The nanobody covered a patch of N(4)-acetylcytidine amidohydrolase, from Gammaproteobacteria, where a loop rich in aromatic residues lay beside strands bearing both polar and hydrophobic side chains. All structures and changes in binding described here were computed, not measured.

Target sequence: MDKITFFTRMERQILSGKKTATIRNKSESHYFAGQIVEAFTLEDSRKICQLEILGIESVEFEQLSRVHAKAENLPFVFMLKWILRKIYPTENSLYFIRFRVVEN

Starting nanobody sequence: EVQLVESGGGLVQPGGSLTLSCAASGSLISDYKMAWYRQAPGKKRELVAGITQDGRTVYMDSVKGRFTISRDNAKNSVYLQMNSLRAEDTAVYYCAARDQEPGYPDEFYWGQGTLVTVSS

In silico complex, binder last:
Amino acid sequence: MDKITFFTRMERQILSGKKTATIRNKSESHYFAGQIVEAFTLEDSRKICQLEILGIESVEFEQLSRVHAKAENLPFVFMLKWILRKIYPTENSLYFIRFRVVEN
Amino acid sequence: EVQLVESGGGLVQPGGSLTLSCAASGSLISDYKMAWYRQAPGKKRELVAGITQDGRTVYMDSVKGRFTISRDNAKNSVYLQMNSLRAEDTAVYYCAARDQEPGYPDEFYWGQGTLVTVSS
């Protein structure tokens, strides 16, 4: 089963359904719609939950919008862009990966 | 745009094997992620196996070790080798292609499907 990692501070947002997507670069763009993955914390590799990948779409940095910010549980697009530039300083071609928590 | 045609489905006994083929035309599959999905009566269409442009594979847990996805870019084709078939594998199997160009919806290019029936 494939894995996906998140910072520990994202765990509550994911489990509550407030964060329903993650934006990654090409190296983490291998997921498929319908795939079940295990989500882990990055810092200590602790299992959070299972996620179902709902879809993956290419997105250019300049095309990020309120849809993307809301799915990332951020109130403003500029906040999303600031965070993404800290992670991906020069990359413009990104991937919007939508997911839901698998219940049970 | 790419057009996909599946073949190789049929009736097979439990424990048997089948090879599904997906022939593509209209575009080179080298630019696409390719996948096999299946849909049994009354169930959602589900991912069976996927293969990226660079050959990385993913499998649903219930088929891991029994099924193998492969691609042959020179023949513009994708294959699903299905071994140790079980009754639960009975479904219509669909080949799918996905590009990741900005601005396109989550829709895939789909084939028409090929029926696999596993029964004693």

Residues were numbered sequentially along each chain, without an antibody scheme. Initially, the binder's Lys33, Ala35, Leu47, Thr52 and Val58 gathered around target Phe32, while its third binding loop, CDR3, reached target Ser58 and Tyr95. Each round mutated the best nanobody so far, termed the parent sequence.

## Round 1: position 104

The first mutation, Tyr104 to Lys, replaced a CDR3 residue that grazed target Glu57. It tightened predicted binding and was carried forward. The lysine only brushed target Ser58, while binder Pro102 gained packing against target Glu60 and binder Arg56 lost its hydrogen bond to target His30. A positive charge may have suited this acidic neighborhood, although no salt bridge appeared.

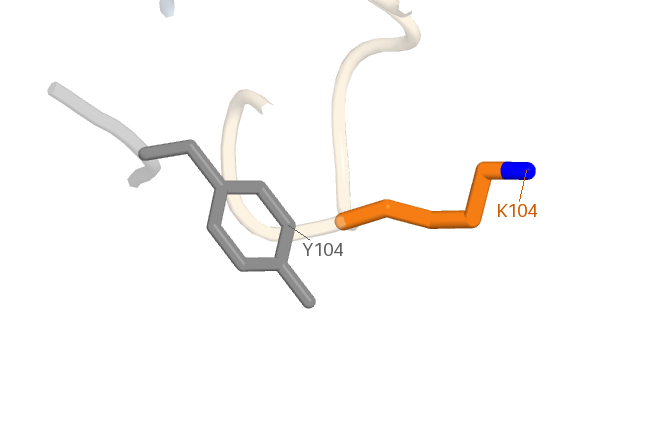
Tyr104 (gray) to Lys (orange), with the old binder laid onto the new pose and no target residue (blue elsewhere) close enough to draw. Only one of the repeated predictions is pictured each time, with dashes for its possible hydrogen bonds; the discussion ignores those that don't recur across predictions.

## Round 2: position 50

Gly50 to Val added a side chain where CDR2 lightly touched target Phe32. The predicted effect on binding was strongly unfavorable. The variant could not be placed reliably on the target, perhaps because valine occupied space needed by the phenyl ring.

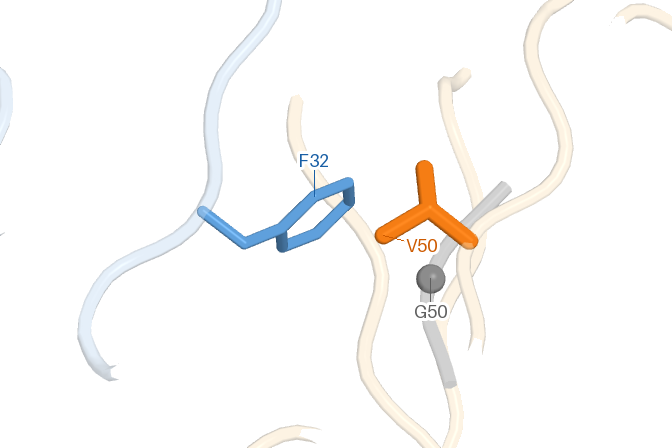
Gly50 to Val, beside target Phe32.

## Round 3: position 101

Glu101 to Ala removed a CDR3 carboxylate that formed a salt bridge with target Lys26. Modelled engagement of the target persisted essentially unchanged, and the parent sequence was retained. The alanine backbone hydrogen-bonded to target Ser58, against which binder Pro102 no longer packed. The salt bridge was apparently dispensable, or its loss was offset.

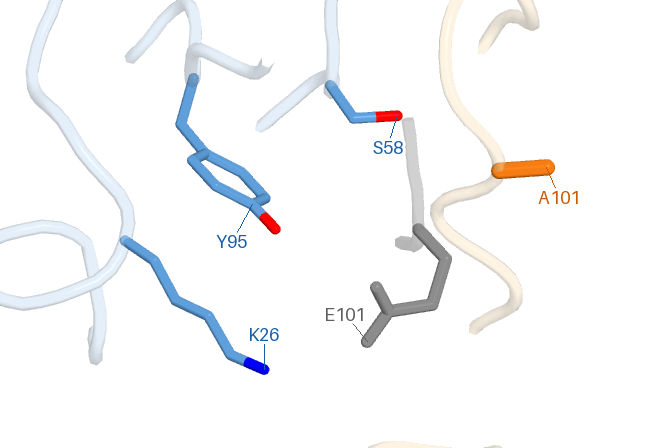
Glu101 to Ala, with target Lys26, Ser58 and Tyr95.

## Round 4: position 102

Pro102 to Ile altered a CDR3 residue resting against target Ser58, Glu60, Ser93 and Tyr95. When it was introduced, the predicted complex was weaker. Isoleucine kept only the Ser93 contact, and target Ile56 lost its hydrogen bond from binder Gln100 while gaining packing from binder Arg98. Proline's rigid ring probably helped to shape the loop.

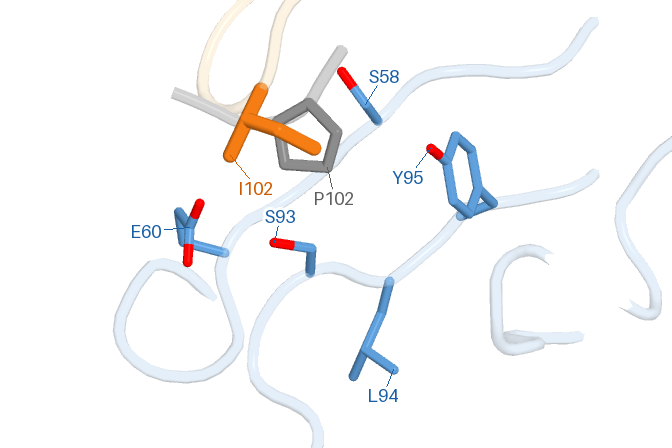
Pro102 to Ile, with target Ser58, Glu60, Ser93 and Tyr95.

## Round 5: positions 54, 58 and 100

Asp54 to Glu, Val58 to Pro and Gln100 to Leu were made together. Asp54 had no stable contact, Val58 lay against target Phe32 and Gln35, and Gln100 touched target Ile56 and hydrogen-bonded to its backbone and to target Tyr95. The variant was predicted to bind more strongly and became the parent sequence.

Glu54 remained free, Pro58 kept the valine's partners, and Leu100 packed against target Ile56 and Tyr95. Binder Arg56 regained its bond to target His30, while binder Pro102 left target Ser58 and Glu60. Leucine plausibly suited its hydrophobic neighbors, but no mutation could be credited individually.

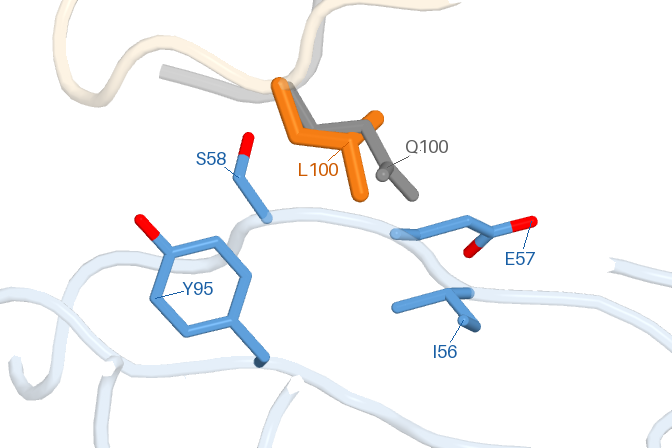
Gln100 to Leu, with target Ile56, Glu57, Ser58 and Tyr95.

## Round 6: position 102

Pro102 to Met replaced the proline, which now rested on target Ser93. Engineered into the parent sequence, it greatly loosened predicted binding. Methionine reached target Glu60 instead, and binder Asp106 lost its hydrogen bonds to target Ser58, suggesting that a flexible replacement disturbed CDR3 beyond the mutated site.

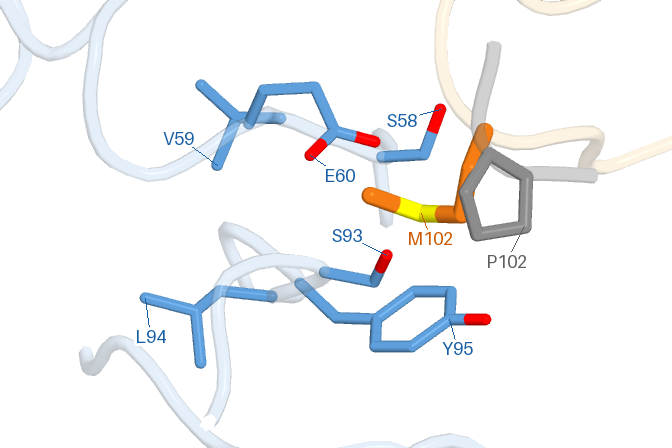
Pro102 to Met, with target Ser58, Glu60, Ser93 and Tyr95.

## Round 7: position 98

Arg98 to Phe exchanged a CDR3 residue that hydrogen-bonded to the backbone of target Ile56. The computed effect on binding was favorable, and the mutation was kept. Phe98 packed against target Phe32, and binder Asp106 gained packing against target Ser58. Enclosing the target's aromatic ring with another was probably worth more than the lost polar contact.

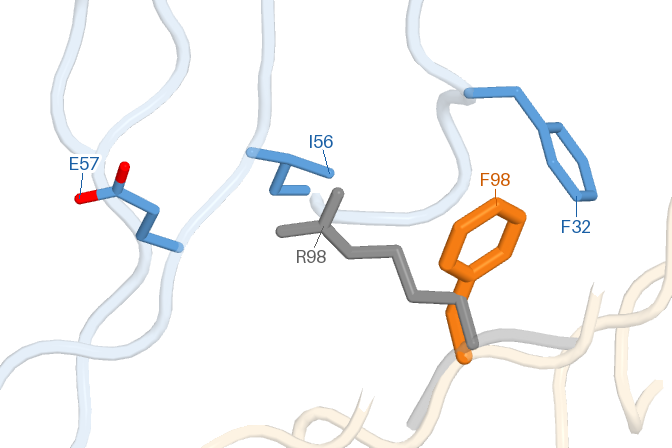
Arg98 to Phe, with target Phe32, Ile56 and Glu57.

## Round 8: position 51

Ile51 to Asp put a charge at a CDR2 position in marginal contact with target Phe32. Predicted engagement of the target waned. The marginal contact remained, but packing was lost between binder Lys33 and target His30, and between binder Asp106 and target Ser58. This isoleucine commonly faces a nanobody's core, so aspartate may have unsettled the binding surface from beneath.

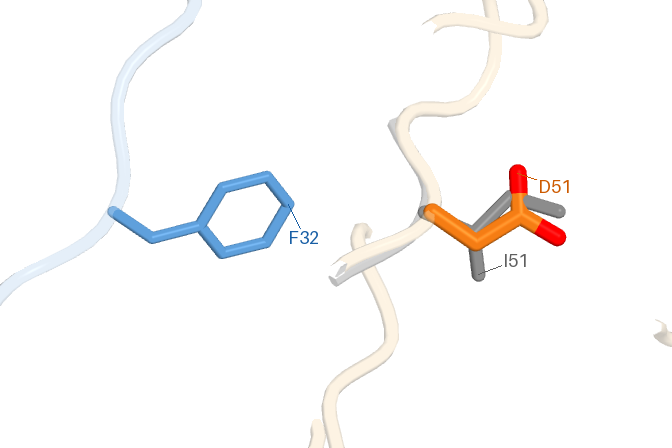
Ile51 to Asp, near target Phe32.

## Round 9: position 53

Gln53 to Glu changed a CDR2 residue with no persistent partner on the target. With this mutation, the modelled complex was about as tight as before, and glutamine was retained. Glu53 formed a salt bridge with target Lys26, while binder Lys33 lost its packing against target His30. The new charge pair may have done little more than repay the cost of displacing water.

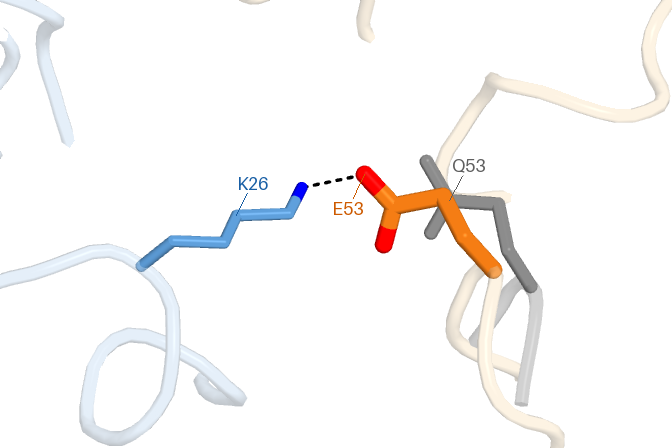
Gln53 to Glu, with target Lys26.

## Round 10: position 106

Asp106 to Gly removed a CDR3 side chain that lay against target Ser58 and hydrogen-bonded to its backbone and hydroxyl. The variant was expected to bind less strongly. Glycine merely skimmed target Ile56 and Glu57, and the backbone of binder Leu100 lost its bond to target Tyr95. New backbone bonds from binder Glu101 and Lys104 to target Ser58 apparently could not replace a polar side chain here.

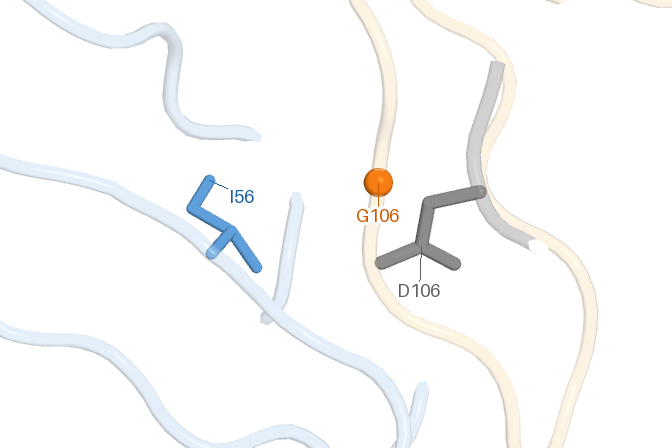
Asp106 to Gly, near target Ile56, with the old binder laid onto the new pose.

## Round 11: position 98

Phe98 to Lys replaced the ring that leaned on target Phe32. In the parent sequence, this mutation loosened predicted binding. Lysine made only glancing contact with target Ile56, and binder Leu100 lost its backbone bond to target Tyr95. As with arginine, a flexible cation seemed a poorer neighbor for the target's phenyl ring.

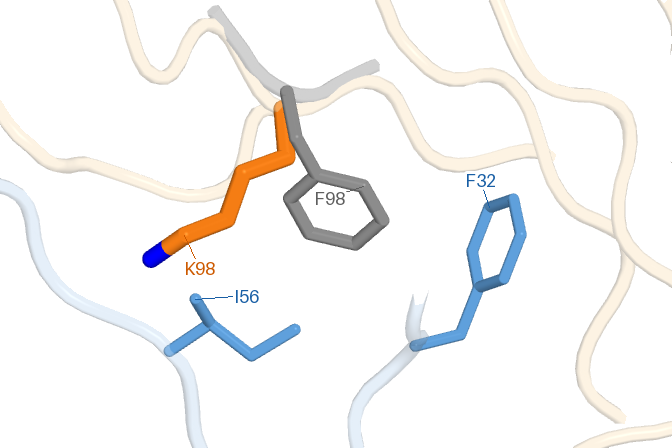
Phe98 to Lys, with target Phe32 and Ile56.

## Round 12: positions 51, 52 and 106

This round combined Ile51 to Tyr, Thr52 to Gln and Asp106 to Ala. Ile51 had grazed target Phe32, Thr52 had packed against it, and Asp106 had bonded to target Ser58. The predicted effect was strongly unfavorable.

Tyr51 still grazed the ring and Gln52 touched target His30 and Phe32, but Ala106 had no stable contact. Target His30 also lost its packing with binder Lys33 and its hydrogen bond with binder Arg56. Crowding in CDR2, loss of polarity at position 106, or both could have been responsible.

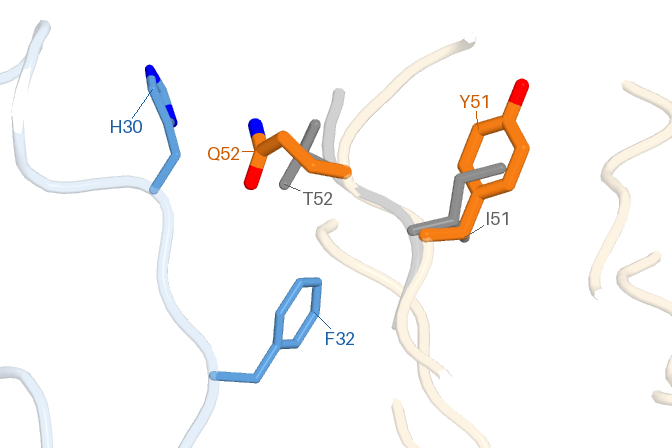
Thr52 to Gln and Ile51 to Tyr, with target His30 and Phe32.

## Round 13: position 106

Asp106 to Tyr substituted an aromatic ring for the carboxylate bonded to target Ser58. Modelled engagement of the target fell sharply. Tyrosine lay against target Ile56 and Glu57, binder Glu101 gained a backbone bond to target Ser58, and binder Leu100 lost its own to target Tyr95. Bulky packing seemed a poor substitute for the aspartate's hydrogen bonds.

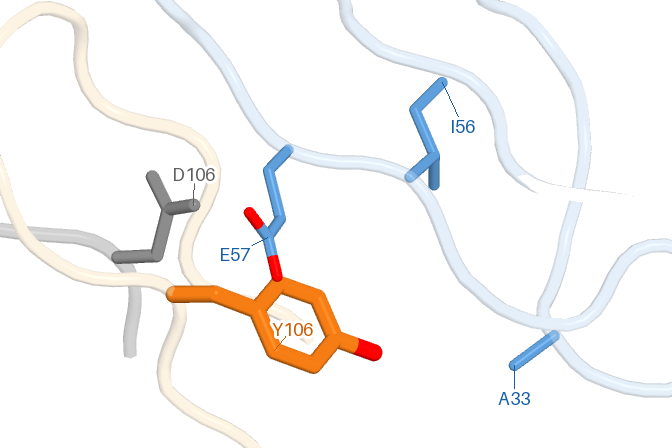
Asp106 to Tyr, near target Ala33, Ile56 and Glu57, with the old binder laid onto the new pose.

## Round 14: positions 56, 100 and 106

Arg56 to His, Leu100 to His and Asp106 to Leu were combined. Arg56 had bonded to target His30, Leu100 had covered target Ile56 and Tyr95, and Asp106 had held target Ser58. With these mutations, the predicted complex was much weaker.

His56 made no lasting contact, His100 kept the leucine's packing partners, and Leu106 met target Ile56. The loss of hydrogen bonds at both the target's loop and its strands offered a likely explanation, though the contributions could not be separated.

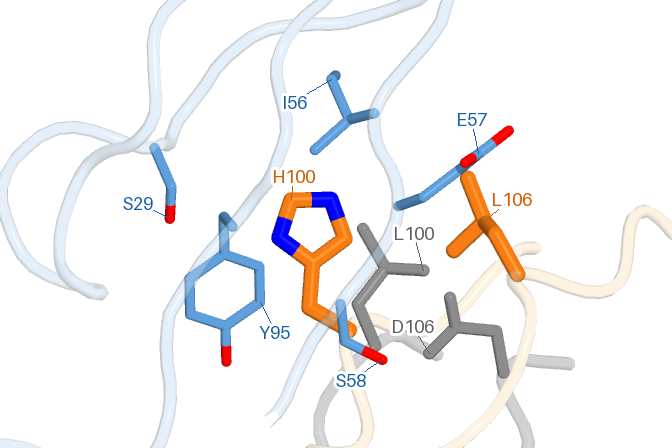
Leu100 to His and Asp106 to Leu, with target Ile56, Glu57, Ser58 and Tyr95.

## Round 15: position 50

Gly50 to Ile placed a branched hydrophobic residue where glycine just reached target Phe32. The variant was predicted to bind far less strongly. As with valine, no dependable bound arrangement emerged, supporting the inference that this position had little room for a side chain.

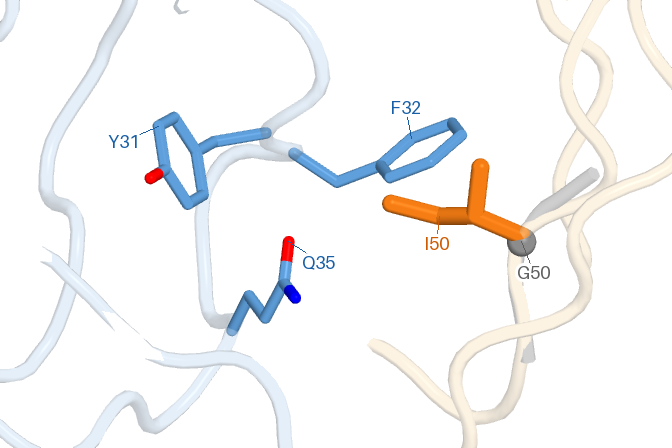
Gly50 to Ile, laid onto the earlier design's pose, with target Tyr31, Phe32 and Gln35.

## Round 16: positions 56, 100 and 106

Arg56 to Tyr, Leu100 to Ile and Asp106 to Gln changed the respective partners of target His30, of Ile56 and Tyr95, and of Ser58. Together they roughly preserved predicted binding and were not adopted.

Tyr56 packed against target His30, Ile100 against target Ile56 and Gln106 against target Glu57, while binder Pro102 regained target Ser58 and Tyr95. Keeping position 100 aliphatic and position 106 polar may have sufficed, although gains and losses could also have cancelled.

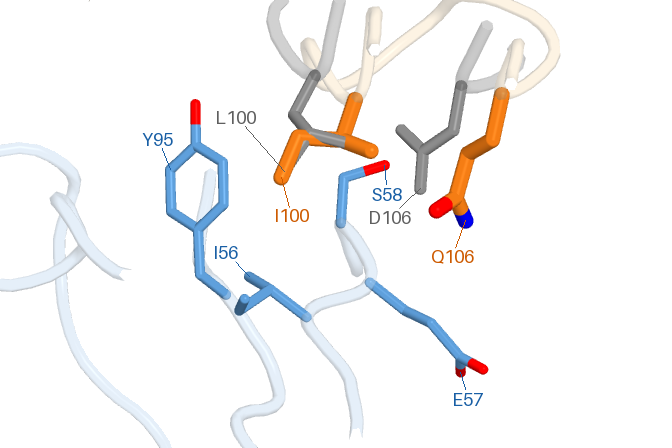
Leu100 to Ile and Asp106 to Gln, with target Ile56, Glu57, Ser58 and Tyr95.

## Round 17: positions 35, 50 and 103

Ala35 to Met, Gly50 to Met and Gly103 to Arg enlarged three small residues. Ala35 had packed against target Phe32, Gly50 had brushed it, and Gly103 had grazed target Glu60. The computed effect on binding was severely unfavorable. No reliable complex was obtained, consistent with crowding around target Phe32, although any of the mutations could have contributed.

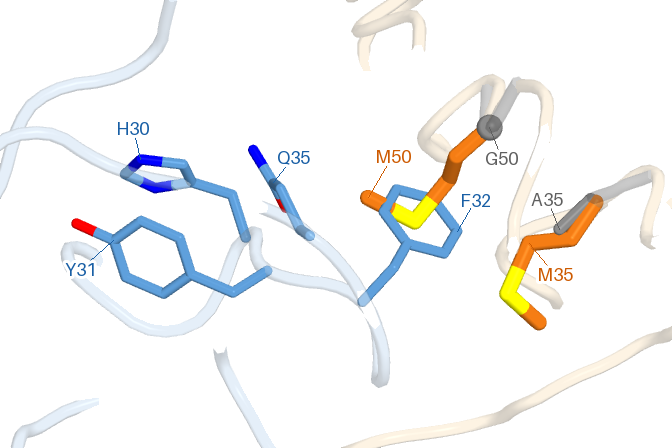
Gly50 to Met and Ala35 to Met, laid onto the earlier design's pose, with target His30, Tyr31, Phe32 and Gln35.

## Round 18: positions 28, 106 and 108

Leu28 to Ser, Asp106 to Thr and Phe108 to Ala were introduced together. Leu28 in CDR1 had no stable contact, Asp106 bonded to target Ser58, and Phe108 scarcely reached target Ile56. Predicted engagement of the target intensified, and all three were kept.

Neither Ser28 nor Ala108 made a lasting contact. Thr106 retained a bond to the backbone of target Ser58 and packed against target Glu57, which binder Leu100 also reached while losing its bond to target Tyr95. Threonine's hydroxyl and methyl groups may have suited this strand, but its effect was not isolated.

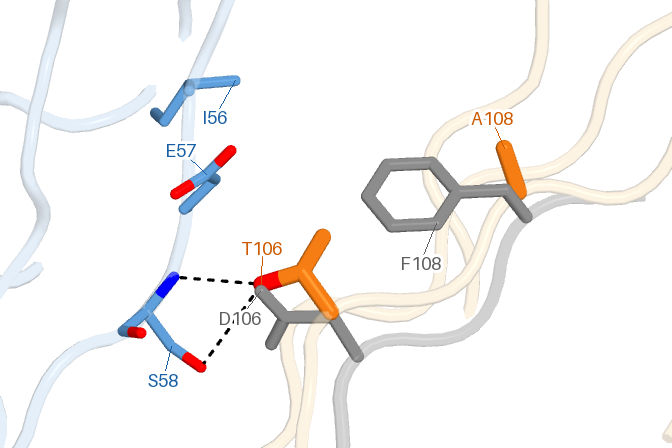
Asp106 to Thr and Phe108 to Ala, with target Ile56, Glu57 and Ser58.

## The resulting design

The best design was that of round 18, which also carried the mutations of rounds 1, 5 and 7. It was predicted to bind far better than the starting nanobody, through a confidently modelled interface.

Final sequence: EVQLVESGGGLVQPGGSLTLSCAASGSSISDYKMAWYRQAPGKKRELVAGITQEGRTPYMDSVKGRFTISRDNAKNSVYLQMNSLRAEDTAVYYCAAFDLEPGKPTEAYWGQGTLVTVSS

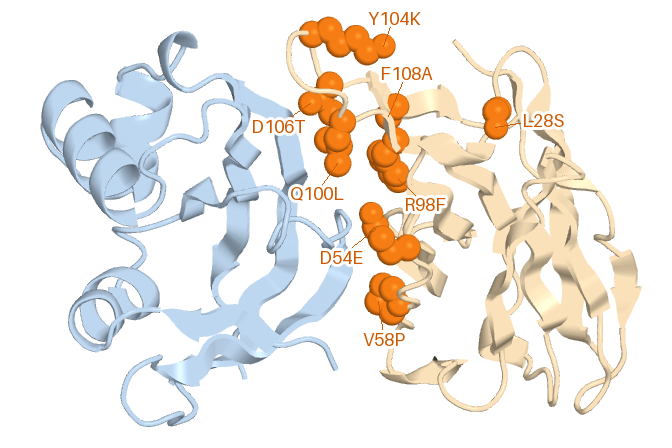
The final complex, with the target pale blue, the binder pale orange and side chains that differ from the start as orange spheres.

The predictions favored a binder that enclosed target Phe32 with Lys33, Ala35, Leu47, Thr52, Pro58 and an aromatic residue at position 98, with Gly50 apparently leaving room for the ring. Around this pocket, binder Lys33 and Tyr37 hydrogen-bonded to the target's loop backbone, and binder Arg56 to target His30.

Along the strands, they favored an aliphatic residue at binder position 100 against target Ile56, proline at 102, lysine over tyrosine at 104, and a modestly sized polar residue at 106 beside target Glu57 and Ser58. Salt bridges to target Lys26 brought no evident benefit. The changes to avoid, by these predictions, were added bulk at binder position 50, aspartate at 51, a cation at 98, replacement of Pro102, and glycine or a large, mostly hydrophobic side chain at 106.